Substitutions in an antibody Fv against the transcriptional repressor SdpR

The target, SdpR: MPAADAPLPQTSPPPGDRLQSEMCSEKLKALGEPTRLRIVDLLRDGPANVSEIAESLQLPVVTTSHHLQVLAHAALVDRKKAGRKVVYSLPLDLLPASDAGHLNLGCCRLELPTPAADAV

The starting Fv, with heavy (HC) and light (LC) chains each numbered sequentially: VH: EVQLVQSGAEVKKPGESLKISCKGSGYQFSRSIIGWVRQMPGKGLEWMGDINVGISKIYYSEKFKVQVTISADKSISTAYLQWSSLKASDTAMYYCARIPGKLPFYYDYWGQGTLVTVSS VL: DIVMTQTPLSLSVTPGQPASISCRSSQSVTDDDGFSHLHWYLQKPGQSPQLLIYEASNRYEGVPDRFSGSGSGTDFTLKISRVEAEDVGVYYCMQYNDEPRTFGQGTKVEIK

Predicted complex (target, then binder):
């Protein structure tokens, strides 16, 4: 991390702010775009690099990279090197294996459609 | 428990086709990577390729790209390695191995191996 | 292709004595974040390979603490502090940094 420009820390919600409105708003803004929702849905199937995501969703690589940066800034994806390539994945606390039916945003949980519905 | 069970040993003649299988159980096969590794008699290990099952993306070693086809069938949790025309030099042990659907990428579980013997 | 060179190719060890295996890569297998995409496998006689060490130095679950890995960049070492009879087999280093993924030639460890 650059020493001069650390990311904003995650803070406890103020008393009386049960929705954690600033953190929740940032995450909801990041999810409030159709392409970013498709990226999150794809990453439920495991980690992928930018080219794989772009190919799977039939998107330009530059557009895909931009959306991934927006998601990463909101802590909705992790990025990590897997050798020479940068690979994106859903954070473990966002989609825990014990609760694969929800995205856990911390402030709230989004119920996801069941995977079997897409198979029928 | 995680298991990779491969199809049984094969004795073939040059020019014949062959498809060997690797069935995964005890984990979510659809969110994993399956690699294929060749071991010629008395020799070391050679990477042949990977299939990222979740996004249906296949990566081949250039050495093997023309010689084999890697595929998977999510519905029966099975990966395949296939030759359209075997050569005597294809005589080897073939292993499948799993990368779990998370970083970091390494093969953690291996199949028992399939011995393929190709002789006149 | 990244060439992985192991030394020695064969090692005969008295039980209870240490063993050390070197793996050198023709290019760095350590990424810009400092993670080494270098793994160690053991293939015991008649068995499939099994994972020992991932990312140069992390023991896989169930691997005895007499195994340790170290190194970065292009030079890596696997050490066995006290070799036991169950440790015989062929040890491979493997890089998962670049395609194609490549293995070392293997180091055969035997008991004297």
């Amino acid at each position: 991390m650059p020493a001069a420009d650390a990311p904003l820390p995650q803070t406890s919600p103020p008393p009386g702010d049960r929705l954690q409105s600033e953190m929740c708003s940032e995450k909801l803004k990041a999810l409030g775009e159709p392409t970013r929702l498709r990226i999150v849905d794809l990453l439920r199937d495991g980690p992928a690099n930018v080219s794989e995501i772009a190919e799977s969703l039939q998107l330009p690589v530059v557009t895909t990279s931009h959306h991934l940066q927006v998601l990463a800034h909101a802590a909705l994806v992790d990025r990590k090197k897997a050798g020479r390539k940068v690979v994106y994945s859903l954070p473990l606390d966002l989609l825990p294996a014990s609760d694969a039916g929800h995205l856990n945003l911390g402030c709230c949980r989004l119920e996801l459609p069941t995977p079997a519905a897409d198979a029928v | 428990e995680v298991q990779l069970v491969q199809s049984g040993a094969e004795v073939k003649k040059p020019g014949e086709s062959l498809k060997i299988s690797c069935k995964g159980s005890g984990y979510q096969f659809s969110r994993s990577i399956i690699g294929w590794v060749r071991q010629m008699p008395g020799k070391g290990l050679e990477w042949m390729g990977d299939i990222n099952v979740g996004i249906s993306k296949i990566y081949y070693s250039e050495k093997f790209k023309v010689q084999v086809t890697i595929s998977a069938d999510k519905s029966i949790s099975t990966a395949y390695l296939q030759w359209s025309s075997l050569k005597a030099s294809d005589t080897a042990m073939y292993y499948c191995a799993r990368i779990p659907g998370k970083l970091p990428f390494y093969y953690d579980y291996w199949g028992q191996g399939t011995l393929v013997t190709v002789s006149s | 292709d990244i060439v992985m060179t192991q030394t020695p190719l064969s090692l005969s060890v008295t039980p209870g004595q240490p063993a050390s295996i070197s793996c050198r890569s023709s290019q760095s297998v350590t990424d810009d974040d400092g993670f080494s995409h270098l793994h160690w496998y053991l293939q015991k006689p008649g068995q499939s390979p099994q994972l020992l060490i991932y990312e140069a130095s992390n023991r896989y679950e169930g691997v005895p603490d007499r195994f340790s890995g170290s190194g970065s960049g292009t030079d890596f070492t696997l050490k066995i502090s006290r070799v036991e009879a169950e440790d015989v087999g062929v040890y491979y280093c493997m890089q998962y940094n670049d395609e194609p993924r490549t293995f070392g030639q293997g180091t055969k460890v035997e008991i004297k």

All structures and binding effects described here are inferred by computation, and none has been measured.

1. What does LC N97→Y do in CDR-L3? Result: the predicted effect is positive, and this variant becomes the incumbent, the best design so far and the base for further substitutions. The starting Fv cannot be placed reliably on the target, so the asparagine has no contacts to compare. The tyrosine lies against target G83 and R84, and its backbone hydrogen-bonds to that of R84. Its broad ring probably gives this target loop a surface to settle against.

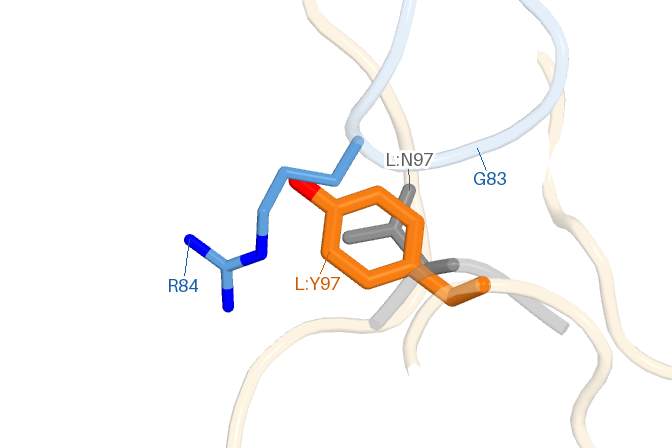
LC N97→Y beside target G83 and R84, with the old side chain in gray, the new one in orange and target residues in blue. Throughout, dashed lines are the polar contacts of just the one model drawn; the text goes by what most predictions agree on, which may be fewer bonds.

2. What follows from HC R31→E in CDR-H1? Result: the modelled interaction gets much weaker, and the incumbent stays. The arginine rests against target R44 and D45 and hydrogen-bonds to the backbone of R44. With glutamate, the model finds no dependable arrangement of the complex. A plausible reason is that the shorter, acidic side chain gives up those contacts and brings a negative charge toward target D45.

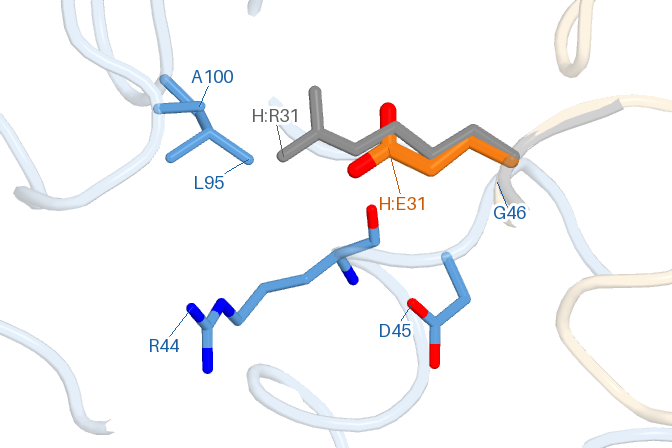
HC R31→E, laid onto the earlier design's pose, with target R44, D45, G46, L95 and A100.

3. How does LC F35→D in CDR-L1 fare? Result: the modelled interaction gets stronger, and the substitution is carried forward. The phenylalanine has no lasting contact with the target. The aspartate just reaches target K80, and nearby LC D31 gains contact with target G83. Exchanging an unengaged hydrophobic ring for an acid may suit this basic stretch of the target, although the direct contact is light.

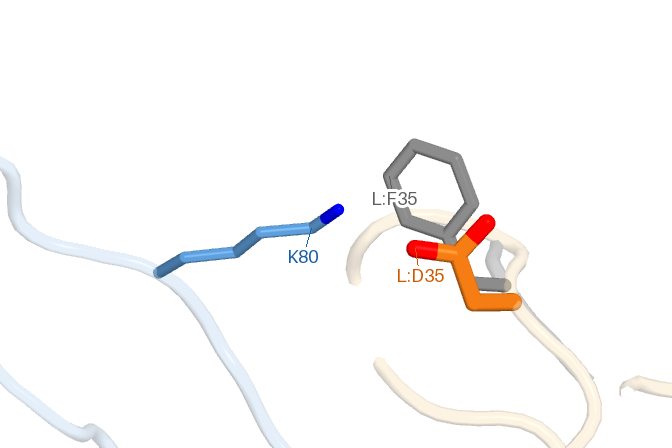
LC F35→D beside target K80.

4. What happens with LC Y97→R in CDR-L3? Result: the predicted effect is strongly negative, so the tyrosine remains. Arginine keeps the contacts with target G83 and R84, including the hydrogen bond between backbones, but sets its positive charge close to that of R84. Elsewhere, HC R31 gains packing against target R44, while HC Y59, LC D31 and LC D32 lose theirs against target E52, G83 and K81, respectively. Repulsion between the neighbouring arginines probably unsettles the wider interface.

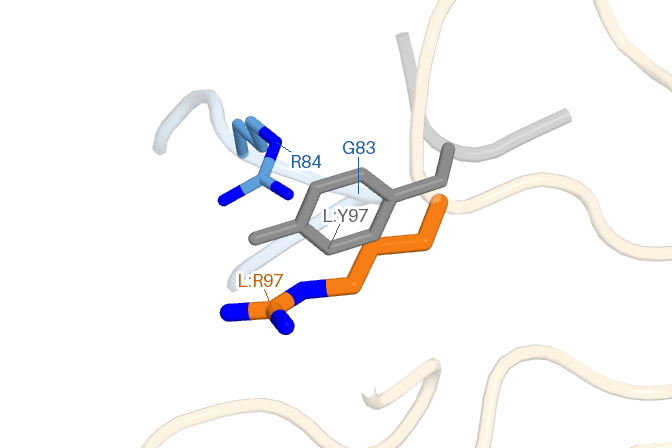
LC Y97→R with target G83 and R84.

5. What is the effect of HC G101→K in CDR-H3? Result: the modelled interaction is essentially unchanged, and the incumbent keeps its glycine. Glycine grazes target G46 and P47, and lysine adds only a faint touch on target D45. HC R31 gains a salt bridge to that aspartate, while HC I55 loses its packing against target L42. These changes may offset each other, and the long new side chain appears to find little to hold.

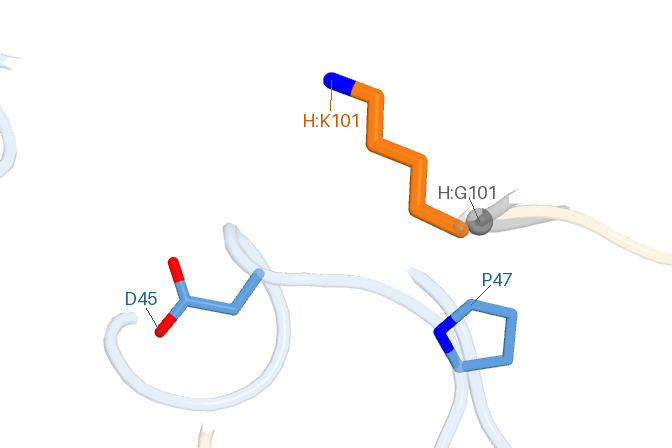
HC G101→K near target D45 and P47.

6. What does HC Y59→V do in CDR-H2? Result: the predicted effect is negative, and the substitution is dropped. Tyrosine both leans on target E52 and hydrogen-bonds to it. Valine, short and without a hydroxyl, makes no persistent target contact. HC N52 picks up a hydrogen bond to the backbone of target P47, and HC K57 comes against target E52, but these gains apparently fall short of replacing the tyrosine.

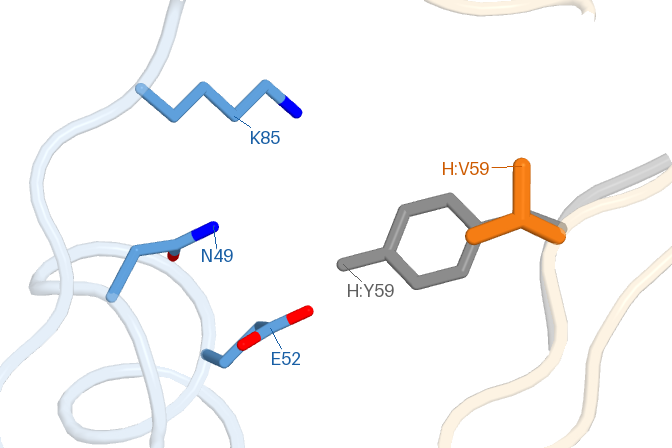
HC Y59→V with target N49, E52 and K85.

7. How does the design respond to HC K102→G in CDR-H3? Result: the modelled interaction becomes far weaker, and lysine is retained. The lysine only brushes target P47, yet with glycine, which has no stable contact, the Fv shifts on the target. HC F105 loses its packing against target A82, as does LC D31 against target K81 and G83. New contacts from HC R31, N52 and I55 to target R44, P47 and A48 do not compensate. Glycine's backbone freedom may change the shape of the loop, which would explain so large a response.

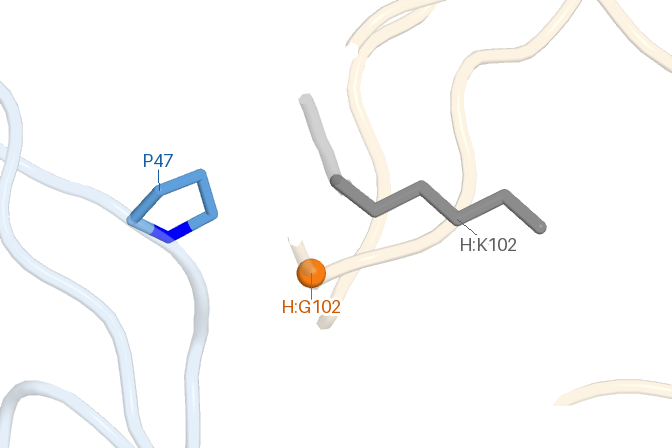
HC K102→G beside target P47.

8. What comes of HC N52→Y in CDR-H2? Result: the predicted effect is neutral, and the incumbent stands. Asparagine and tyrosine each make only glancing contact with target P47 and E52, and nothing is gained or lost elsewhere. The position seems to have room for a ring without offering it a useful surface.

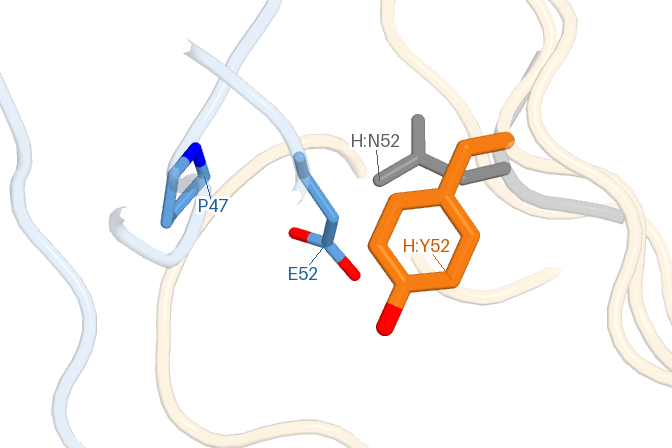
HC N52→Y with target P47 and E52.

9. What happens with LC Y96→D in CDR-L3? Result: the predicted effect is large and negative, so tyrosine stays. It skims target A82, whereas aspartate has no sustained target contact. The only other change is a new hydrogen bond from HC N52 to the backbone of target P47. These contacts do not explain the size of the loss. The ring may support the surrounding binder loops in a way that a small, charged side chain cannot.

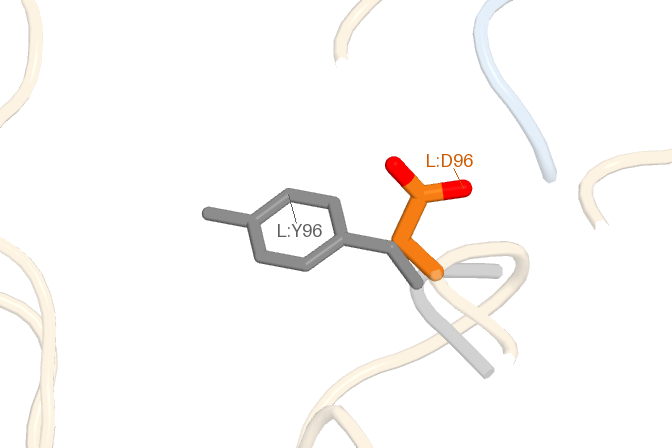
LC Y96→D, with no target residue near enough to be drawn.

10. How does HC L103→P in CDR-H3 fare? Result: the modelled interaction gets stronger, making this variant the incumbent. Like leucine, proline sits against target K80 and V87, both in strands. Around it, HC K102 now meets target L92, HC F105 meets target V87, and HC N52 hydrogen-bonds to the backbone of target P47. In exchange, LC D31 loses packing against target G83, and LC D32 and D33 against target K81. Proline restricts the backbone and may hold CDR-H3 in a shape that presents its neighbours better.

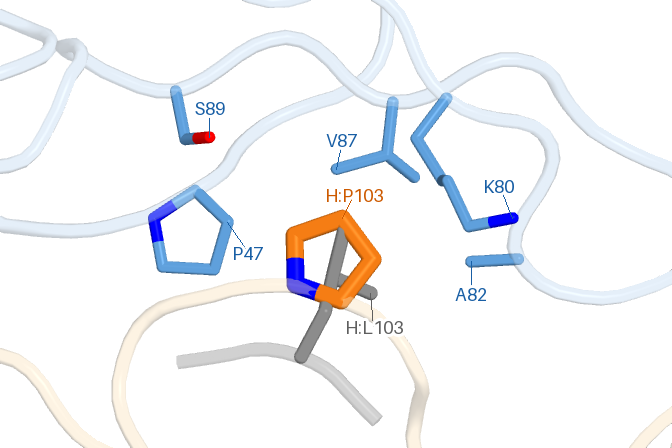
HC L103→P among target P47, K80, A82, V87 and S89.

11. What follows from LC D32→A in CDR-L1? Result: the modelled interaction stays about the same, and aspartate is kept. Its salt bridge to target K81 gives way to a marginal contact from alanine, while HC K102 gains a hydrogen bond to the backbone of target L90. Either that bond compensates or the bridge contributes little, as is common for charge pairs exposed to water.

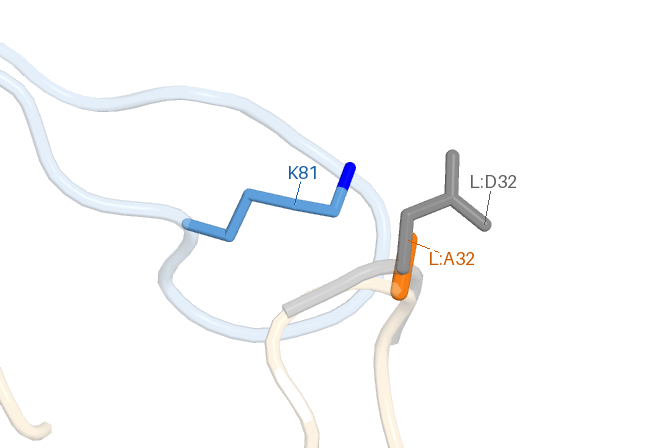
LC D32→A beside target K81.

12. What does HC I55→T do in CDR-H2? Result: the predicted effect is negative, and the incumbent is unchanged. Isoleucine fits against target L42 and E52, both in helices. Threonine keeps the E52 contact but loses L42, and a new hydrogen bond from HC N52 to target E52 does not make up the difference. The target leucine probably needs a larger, more hydrophobic partner than threonine.

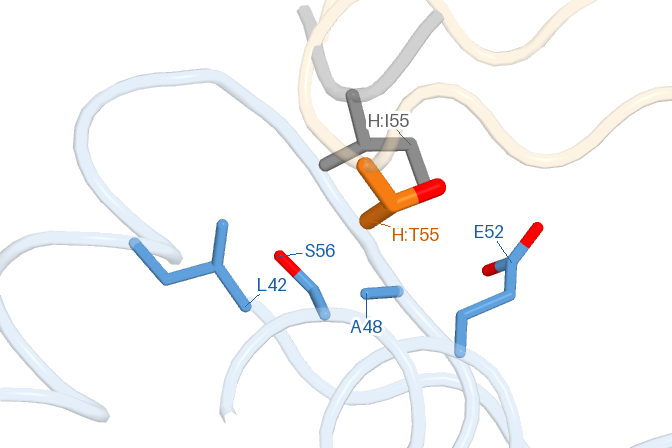
HC I55→T with target L42, A48, E52 and S56.

13. What is the effect of HC R31→K in CDR-H1? Result: the predicted effect is roughly neutral, and arginine remains. Lysine preserves the hydrogen bond to the backbone of target R44 and the packing against target D45 and G46, though it no longer lies against R44. HC K102 also gains a hydrogen bond to the backbone of target L90. Read with round 2, this suggests that the position calls for a long, positive hydrogen-bond donor, and that either basic residue can serve.

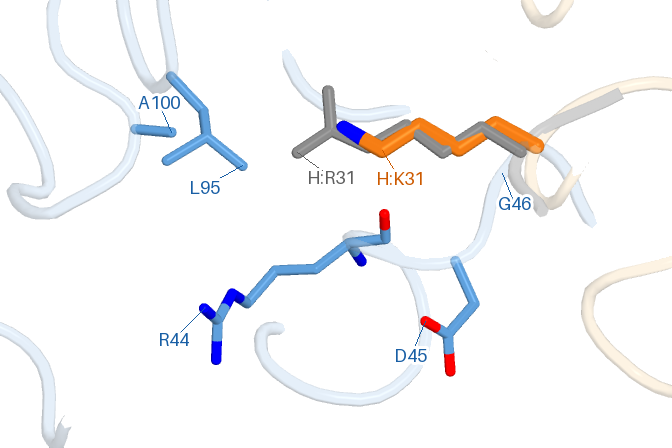
HC R31→K with target R44, D45, G46, L95 and A100.

14. What comes of LC D35→P in CDR-L1? Result: the modelled interaction gets weaker, and the substitution is set aside. In the present incumbent the aspartate forms a salt bridge with target K80, while proline makes no regular target contact. The loop's other contacts rearrange: LC D31 replaces LC D32 in bridging to target K81, and LC H37 comes against that lysine. Losing the charge opposite K80 is a likely cause, consistent with the poorer showing of phenylalanine here, although proline may also distort the loop.

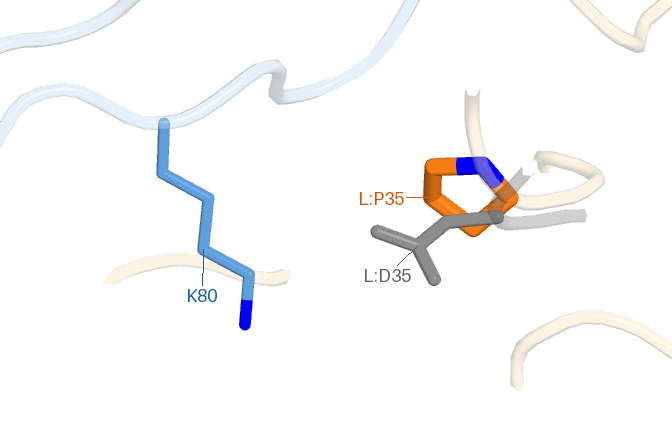
LC D35→P beside target K80.

15. How does the design respond to HC Y59→W in CDR-H2? Result: the predicted effect is negative, so the incumbent keeps tyrosine. Its hydrogen bond and close packing with target E52 dwindle to a slight touch from tryptophan. Together with the valine of round 6, this implies that neither hydrophobicity nor aromatic bulk is enough. Tyrosine's particular shape and hydroxyl seem to match the glutamate.

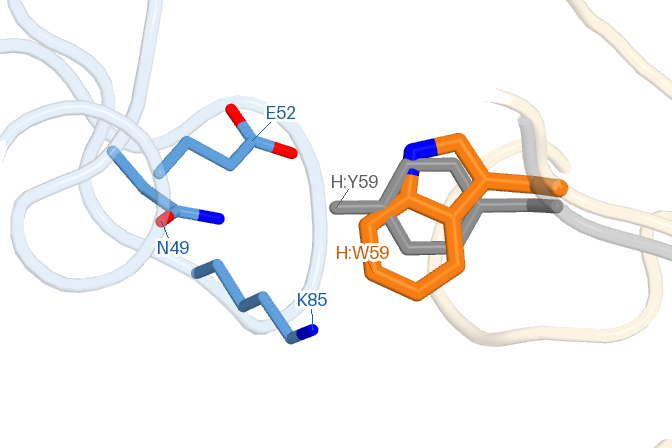
HC Y59→W with target N49, E52 and K85.

16. What does LC Y96→D in CDR-L3 do now that the incumbent carries HC P103? Result: the modelled interaction again gets much weaker, and the substitution is rejected. Tyrosine lightly touches target A82 and G83, and aspartate holds neither. HC K102 also loses its packing against target L92, and LC D31 against target K81. A large loss in both backgrounds, from a residue with so little direct contact, supports the inference that this tyrosine helps shape the binding surface.

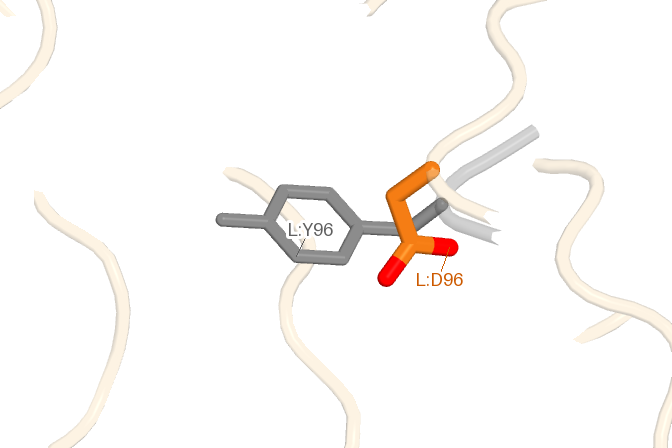
LC Y96→D in the design carrying HC P103, with no target residue near enough to be drawn.

The best design overall is the incumbent from round 10, which combines LC N97→Y, LC F35→D and HC L103→P. Its predicted interaction ranks far above that of the start, and its interface is modelled with moderate confidence.

Its sequence: VH: EVQLVQSGAEVKKPGESLKISCKGSGYQFSRSIIGWVRQMPGKGLEWMGDINVGISKIYYSEKFKVQVTISADKSISTAYLQWSSLKASDTAMYYCARIPGKPPFYYDYWGQGTLVTVSS VL: DIVMTQTPLSLSVTPGQPASISCRSSQSVTDDDGDSHLHWYLQKPGQSPQLLIYEASNRYEGVPDRFSGSGSGTDFTLKISRVEAEDVGVYYCMQYYDEPRTFGQGTKVEIK

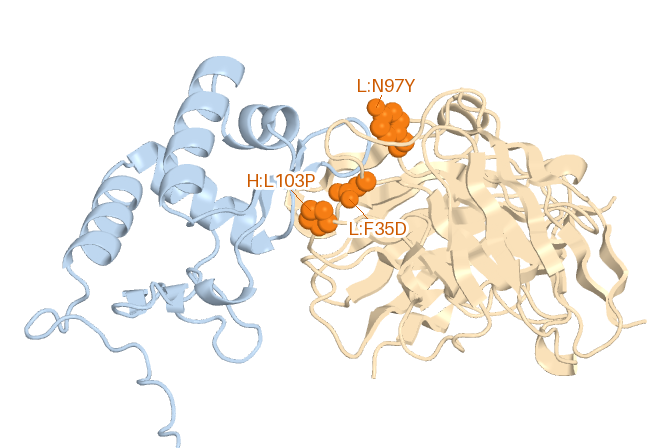
The whole final complex, with the target in pale blue, the binder in pale orange and the side chains that differ from the start as orange spheres.

What does SdpR want from a binder? Along the target's basic stretch from K80 to R84, the predictions favor acidic and aromatic light-chain residues. LC D35, D32 and D98 pair with target K80, K81 and R84, respectively, though D32 can give way to alanine at little predicted cost and D98 is untested. LC Y97 covers target G83 and R84, LC H37 meets target A82 and G83, and LC Y96 appears to give structural support.

On the heavy chain, the predictions favor arginine or lysine at 31 for target R44 to G46, a hydrophobic side chain at 55 that reaches target L42, and tyrosine at 59 for target E52. In CDR-H3 they favor lysine over glycine at 102, and proline over leucine at 103 against target K80 and V87. HC F105 rests on target P47, A82 and V87, and HC K57 pairs with target E55, but neither is varied. Added bulk at HC 52 or 101 brings no predicted gain.

The predictions disfavor an acid at HC 31 or LC 96, a positive charge at LC 97, proline at LC 35, threonine at HC 55, and valine or tryptophan at HC 59. They also argue against treating a residue as expendable because it hardly meets the target, since substitutions at LC Y96 and HC K102 are among the most costly in the models.